# A Nanobody Against a Bacterial NTF2 Family Protein, Mutation by Mutation

The target is a nuclear transport factor 2 family protein from bacteria.

Target sequence: MSIYKIIIPALLMFGIQNVKAQTDLEAITSTLLDYLEGTANGEPERVKSAFHDDLNLYSVANDTLQVWYGQDYVGGIKQGKKSNRIGRIVSIDYENDAAIGKIEIMMPGPKRIYTDYLMLLKYQGRWKIIHKSFTYVNYPSD

Starting nanobody, the first parent, numbered straight along its chain: QVQLVETGGGLVQPGGSLRLSCTASGFDFDSKFMTWYRQAPGKQRELVAVIAPVTGHANYTDSVRGRFTISRDNTKNMVYLQMNSLKPEDTAVYYCNVYLEDSWGQGTQVTVSS

The two are predicted to dock like this:
């Protein structure tokens, strides 16, 4: 903030500022949107780009741990097949190079509302989703 | 149109075995998580097993873990459920499906009774 104000030729600094890297919040948001929009629009490479290669997904069903491998998740996304799912980012919390994103996805087909808790790390200049824990509730009866 | 045909059910004694088969058509089988569900009279349909499309990794509910094995044959669009050490509480109509789909076949009845 204070230090780079010492050097202000406005037009030169303005042009340089336009090519600066994203803020961490913007980069985390971009990664979460790649996941949300990639799954909704049938963009498997976009989803893969948001995931760490070793990402797994976890849920509980009937008090039993379920493990879903990221390779299987991405492999189940058909290129170009759109979905009527509706996703939103509920919250982002981050510190330094670690983050948690909470996401809600309404899925009209199975009539479920999913909540995803996504953990992210920044390394090699990129924010990647490294873990997903998730649950769902059914649509309200009314 | 998704079509699912379950076969292989029957009447067995406790401790017996059955192998269920599911023939699937009308969708890209190779990319889908495939499931077995069961429904006992008066109960909700419950997940039994899921098999992944790429790795073949399987998830099971605790009540069947170690006794049941889900498998798939992508060349034949078939899903199987090998059921060993059957118990009376396994009595149900068994259904296969694509994970998260809400269209169901007729199922196949499994009855475990002495």
């Amino acid at each position: 903030m204070s230090i780079y104000k010492i050097i202000i030729p406005a037009l030169l600094m303005f042009g340089i500022q336009n090519v600066k890297a994203q803020t961490d919040l913007e980069a985390i948001t971009s990664t979460l949107l790649d996941y949300l929009e990639g799954t909704a629009n049938g963009e498997p490479e976009r989803v893969k780009s948001a995931f760490h290669d070793d990402l797994n997904l976890y849920s509980v069903a009937n008090d039993t741990l379920q493990v879903w491998y990221g390779q299987d998740y991405v492999g189940g996304i058909k290129q170009g097949k759109k979905s009527n799912r509706i996703g939103r980012i509920v919250s982002i919390d981050y510190e330094n190079d670690a983050a948690i994103g909470k996401i809600e996805i309404m899925m009209p087909g199975p009539k479920r509302i999913y909540t995803d808790y996504l953990m992210l790390l920044k390394y090699q200049g990129r924010w990647k989703i490294i873990h997903k824990s998730f649950t769902y509730v059914n649509y309200p009866s009314d | 149109q998704v079509q699912l045909v379950e076969t292989g059910g029957g009447l067995v004694q406790p401790g017996g075995s059955l192998r269920l088969s599911c023939t699937a058509s009308g969708f890209d089988f190779d990319s889908k998580f495939m499931t077995w569900y069961r429904q006992a009279p008066g109960k909700q349909r419950e997940l039994v097993a899921v098999i992944a499309p790429v790795t073949g990794h399987a998830n099971y509910t605790d009540s069947v873990r170690g006794r049941f094995t889900i498998s798939r044959d992508n060349t034949k669009n078939m899903v199987y459920l090998q059921m060993n050490s059957l118990k009376p509480e396994d009595t149900a109509v068994y259904y296969c499906n694509v994970y998260l789909e809400d269209s169901w076949g007729q199922g196949t009845q499994v009855t475990v009774s002495s």

Every structure and every change in binding described here was computed, and none was measured in an assay.

## 1. P to H at position 53 and H to F at position 57

The binder was altered by P to H at position 53 and H to F at position 57. Its predicted grip on the target was thereby loosened greatly, and the parent stayed in place. Both residues sit in CDR2. In the parent, P53 packed against the target's D72 and H57 against its Y69. With both replaced, the model found no reliable placement for either new side chain. Because the mutations came together, the loss could not be assigned to one of them, and the contacts did not explain it.

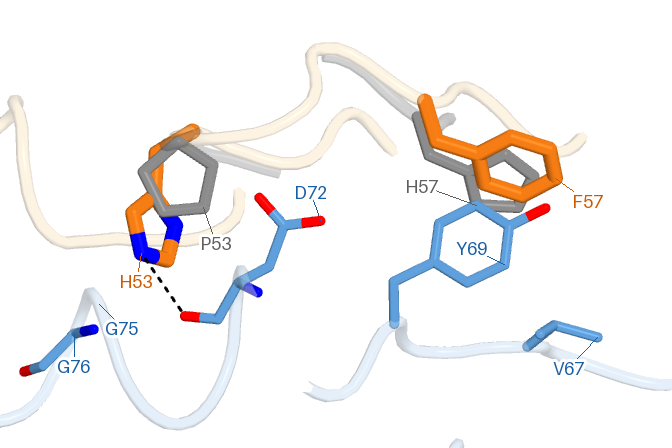
P to H at position 53 and H to F at position 57, near target residues Y69 and D72, with the old side chains in gray, the new ones in orange and the target in blue. Throughout, dashed lines are the polar contacts of just the one model drawn; some don't hold up in repeat predictions, and the text doesn't count them.

## 2. N to V at position 59

N to V at position 59, late in CDR2, made predicted binding much weaker, so the parent was kept. N59 had packed on the target's Q66, and its side chain had hydrogen-bonded to the backbone of V67. Valine has no side-chain group that can form such a bond, which probably hurt in this parent. The model could not place V59 with confidence.

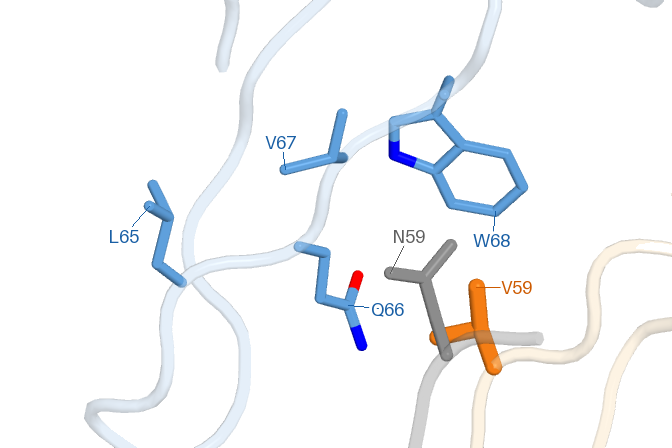
N to V at position 59, beside target residues Q66 and V67.

## 3. N to T at position 59

After N to T at position 59, the binder was predicted to show a large loss in affinity relative to the parent, which remained unchanged. Threonine is polar and can hydrogen-bond, but it is smaller than asparagine. It may have been too short to replace N59's contacts with Q66 and V67, though without a dependable pose this was only a guess.

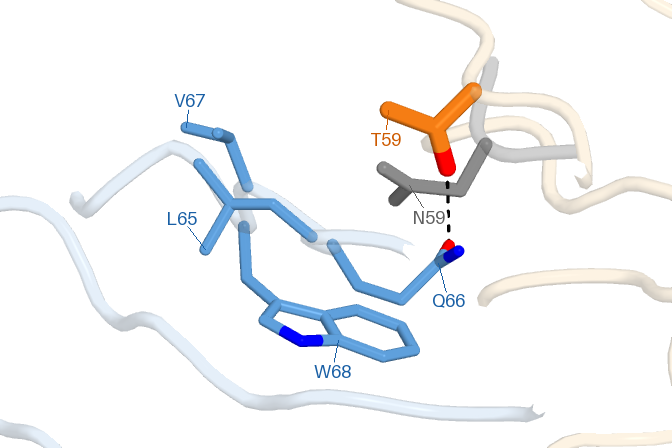
N to T at position 59, beside target residues Q66 and V67.

## 4. F to L at position 33 and P to D at position 53

Logged: F to L at position 33 and P to D at position 53. Predicted affinity for the target: much worse. The parent was retained. F33, in CDR1, had packed on the target's W68 and D72, while P53 had also rested on D72. Leucine gave up an aromatic ring beside W68, and aspartate brought a negative charge towards the negative D72. Either could have contributed, but the pair was not separated and no trustworthy pose emerged.

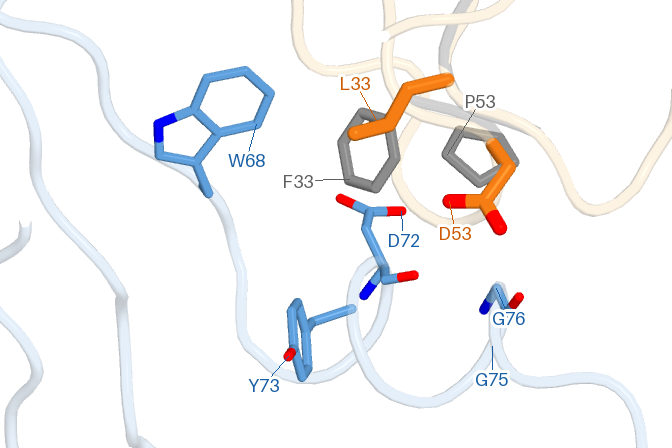
F to L at position 33 and P to D at position 53, laid onto the earlier design's pose near target residues W68 and D72.

## 5. N to Y at position 59

The binder was altered by N to Y at position 59. Its predicted grip on the target was thereby kept about as it was, and the parent was not replaced. Y59 still hydrogen-bonded through its side chain to the backbone of V67, but it packed on W68 instead of Q66. Meanwhile the binder's V50 lost its own contact with W68. The new aromatic contact seemed to be offset by the one given up.

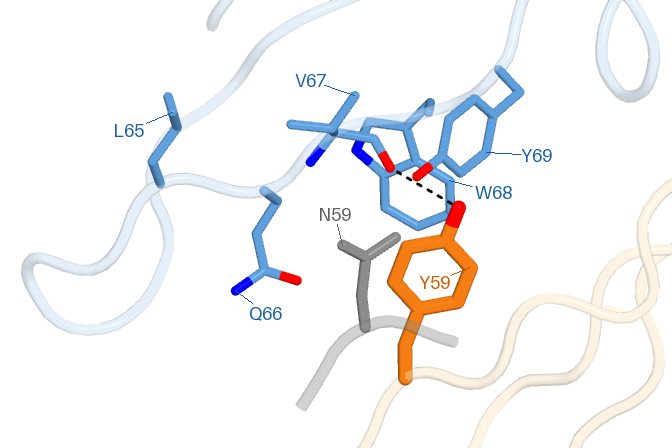
N to Y at position 59, near target residues Q66, V67 and W68.

## 6. L to F at position 100

L to F at position 100, in CDR3, made predicted binding no different to speak of, and the parent carried on. L100 had packed on the target's R112, whereas F100 packed on Y114. One hydrophobic side chain had replaced another, and the exchange of neighbors appeared to be neutral.

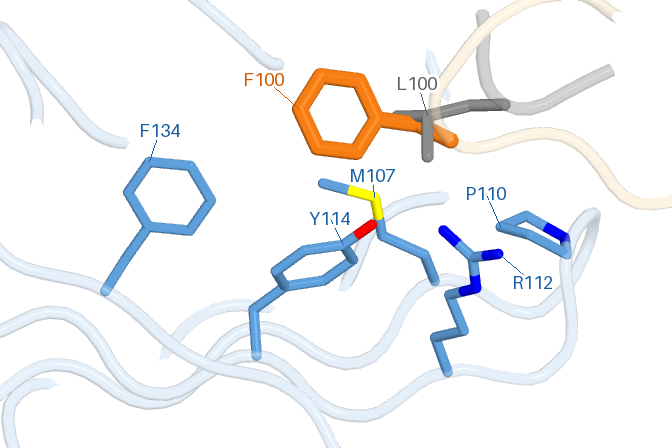
L to F at position 100, near target residues R112 and Y114.

## 7. V to T at position 50 and D to N at position 102

After V to T at position 50 and D to N at position 102, the binder was predicted to show a gain in affinity over the parent, and this design became the new parent. T50, in CDR2, kept the contact with W68. In CDR3, D102 had made no steady contact, while N102 lightly touched G109 and P110. V54 also gained packing on G75. Removing a negative charge at position 102 may have helped, but the two mutations were never tested apart.

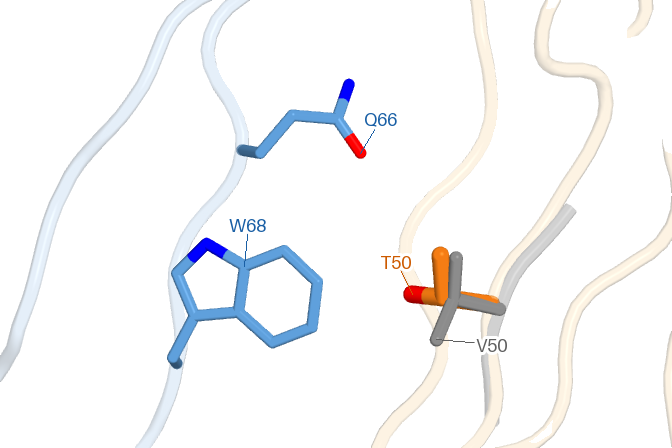
V to T at position 50, from the design that also carried D to N at position 102, near target residues Q66 and W68.

## 8. A to G at position 52

Logged: A to G at position 52. Predicted affinity for the target: improved. The design was carried forward. A52, in CDR2, had packed on D72, and G52 only grazed it. The binder therefore gained while losing contact here, which the contacts alone did not explain.

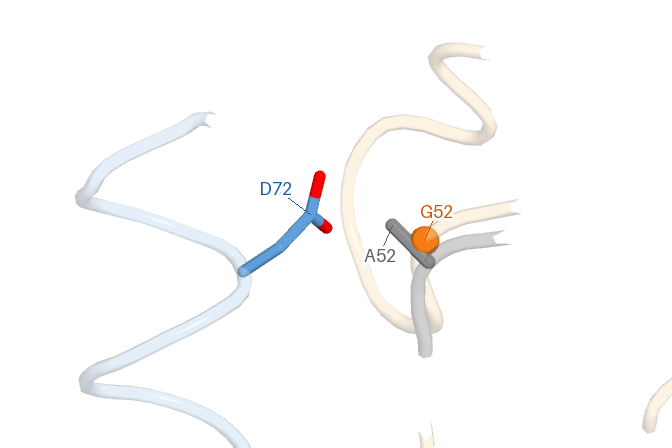
A to G at position 52, beside target residue D72.

## 9. N to V at position 59

The binder was altered by N to V at position 59, this time in the newer parent. Its predicted grip on the target was thereby tightened, and the design became the parent. V59 lost the side-chain hydrogen bond to V67's backbone but still packed on V67, a hydrophobic match. The whole pose shifted: F33 gained packing on Y69, Y37 a hydrogen bond to Q66, and Q44 packing on N62. In exchange, V54 lost D72, T55 lost Q71, and H57 lost a hydrogen bond to V67's backbone. The same mutation had been predicted to do badly in the starting nanobody, so its effect seemed to depend on the surrounding sequence.

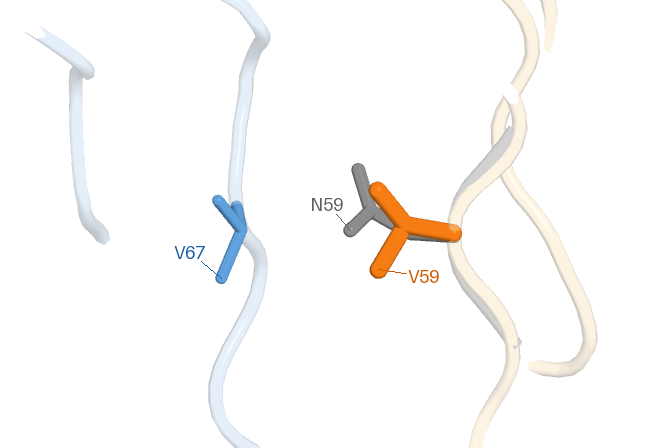
N to V at position 59, with the old binder laid onto the new pose beside target residue V67.

## 10. F to A at position 33

F to A at position 33 made predicted binding much weaker, so the parent stood. F33 now packed on four target residues: W68, Y69, D72 and Y73. Alanine is far too small to fill that space, which probably explains the loss. The model gave no firm position for A33.

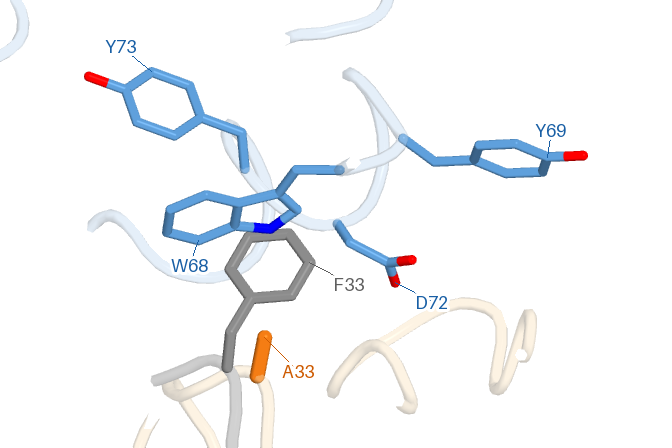
F to A at position 33, near target residues W68, Y69, D72 and Y73.

## 11. Y to F at position 99

After Y to F at position 99, in CDR3, the binder was predicted to show a gain in affinity over the parent, and it took the parent's place. Both rings packed on W68, Y73 and F134. The tyrosine's hydroxyl had no hydrogen bond to the target, so shedding a polar group in aromatic surroundings was a plausible reason for the gain.

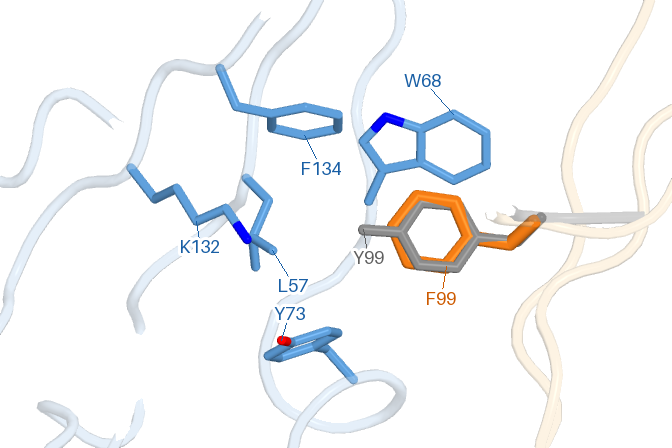
Y to F at position 99, near target residues W68, Y73 and F134.

## 12. F to Y at position 33

Logged: F to Y at position 33. Predicted affinity for the target: much worse. The parent was kept. Y33 still packed on W68, D72 and Y73, and its side chain gained hydrogen bonds to the backbones of Y69 and Y73. However, packing on Y69 disappeared, as did L47's contact with T64 and V59's with V67. The added hydroxyl probably cost more than its bonds returned, though the size of the drop was not fully explained.

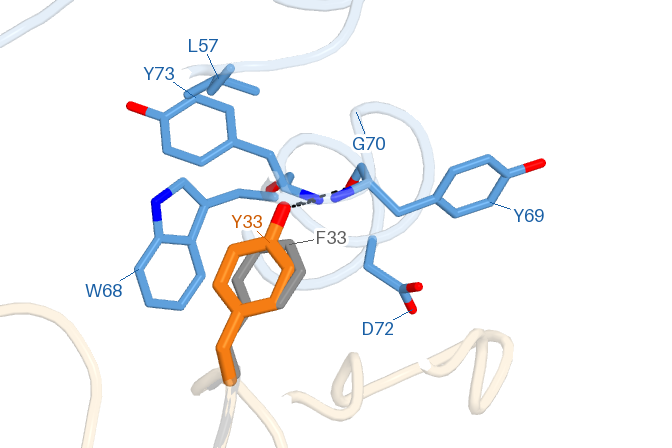
F to Y at position 33, near target residues W68, Y69, D72 and Y73.

## 13. L to M at position 100

The binder was altered by L to M at position 100. Its predicted grip on the target was thereby kept nearly as it was, and the parent did not change. Both side chains packed on M107 and Y114, as expected for two flexible hydrophobic residues of similar size. The only loss was L47's contact with T64.

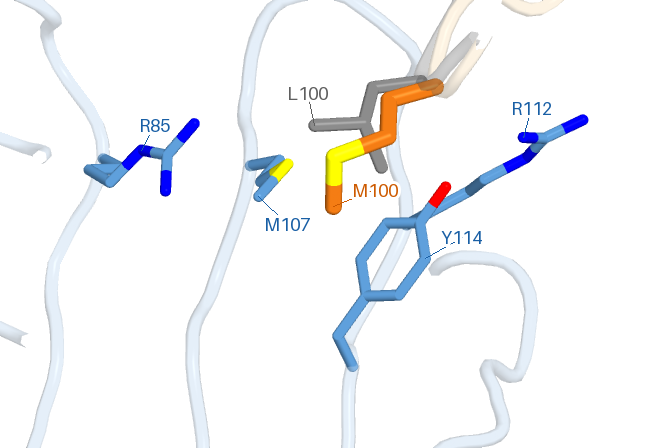
L to M at position 100, near target residues M107 and Y114.

## 14. F to N at position 33

F to N at position 33 made predicted binding much weaker, and the parent remained. Asparagine is smaller, polar and not aromatic, so it was poorly suited to replace F33 against W68, Y69 and Y73. No convincing placement was found for it.

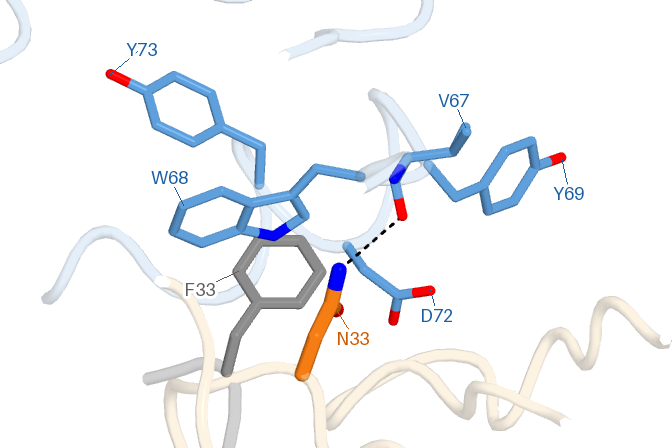
F to N at position 33, near target residues W68, Y69, D72 and Y73.

## 15. V to T at position 54

After V to T at position 54, in CDR2, the binder was predicted to show rough parity in affinity with the parent, which was kept. The backbone hydrogen bond to D72 and the packing on G75 both survived. T54 added a side-chain hydrogen bond to D72 but lost V54's packing there, and L47 again lost T64. The gain and losses seemed to balance.

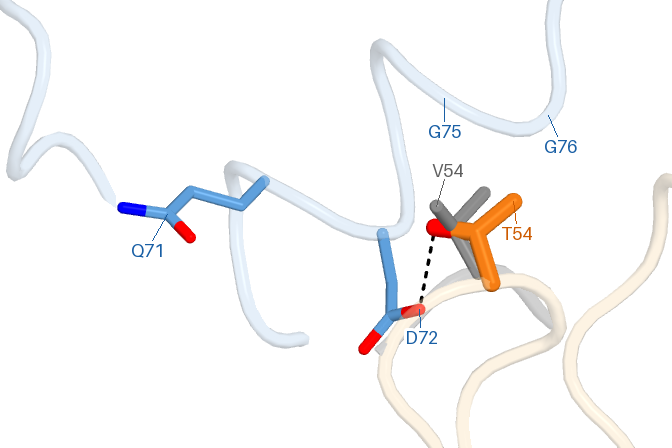
V to T at position 54, near target residues D72 and G75.

## The best design

The best design was the parent left after the last comparison, carrying T50, G52, V59, F99 and N102. Its binding was predicted to be far stronger than the starting nanobody's.

Final sequence: QVQLVETGGGLVQPGGSLRLSCTASGFDFDSKFMTWYRQAPGKQRELVATIGPVTGHAVYTDSVRGRFTISRDNTKNMVYLQMNSLKPEDTAVYYCNVFLENSWGQGTQVTVSS

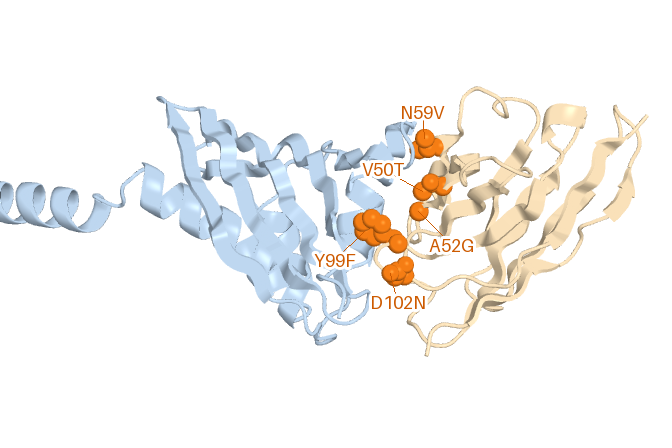
The whole final complex, with the target in pale blue, the binder in pale orange and the side chains that differ from the start as orange spheres.

## What this target wants from a binder

The predictions favor an aromatic, hydrophobic core against W68, Y69, Y73 and F134. Position 33 wants phenylalanine: alanine, asparagine and tyrosine each fared much worse, as did leucine, though only alongside a change at 53. Position 99 also favors phenylalanine over tyrosine. Position 100 accepts leucine, methionine or phenylalanine.

Around D72, position 54 tolerates valine or threonine while its backbone holds the hydrogen bond. T55 also bonds to D72, but it was never varied. Glycine is favored at 52. Proline at 53 is best left alone, with the doubt that both replacements came with other mutations.

Position 59 depends on context. Valine was favored only in the later parent, while threonine was tested only in the first and did poorly there.

Charge offers further hints. In the final model, D28 and D30 form salt bridges with K78, and N102 hydrogen-bonds to R112 and to P110's backbone. N102 arrived together with T50, so neither can claim the gain. The main things to avoid are shrinking or adding polarity at position 33, and judging a mutation at 59 without regard to the rest of the binder.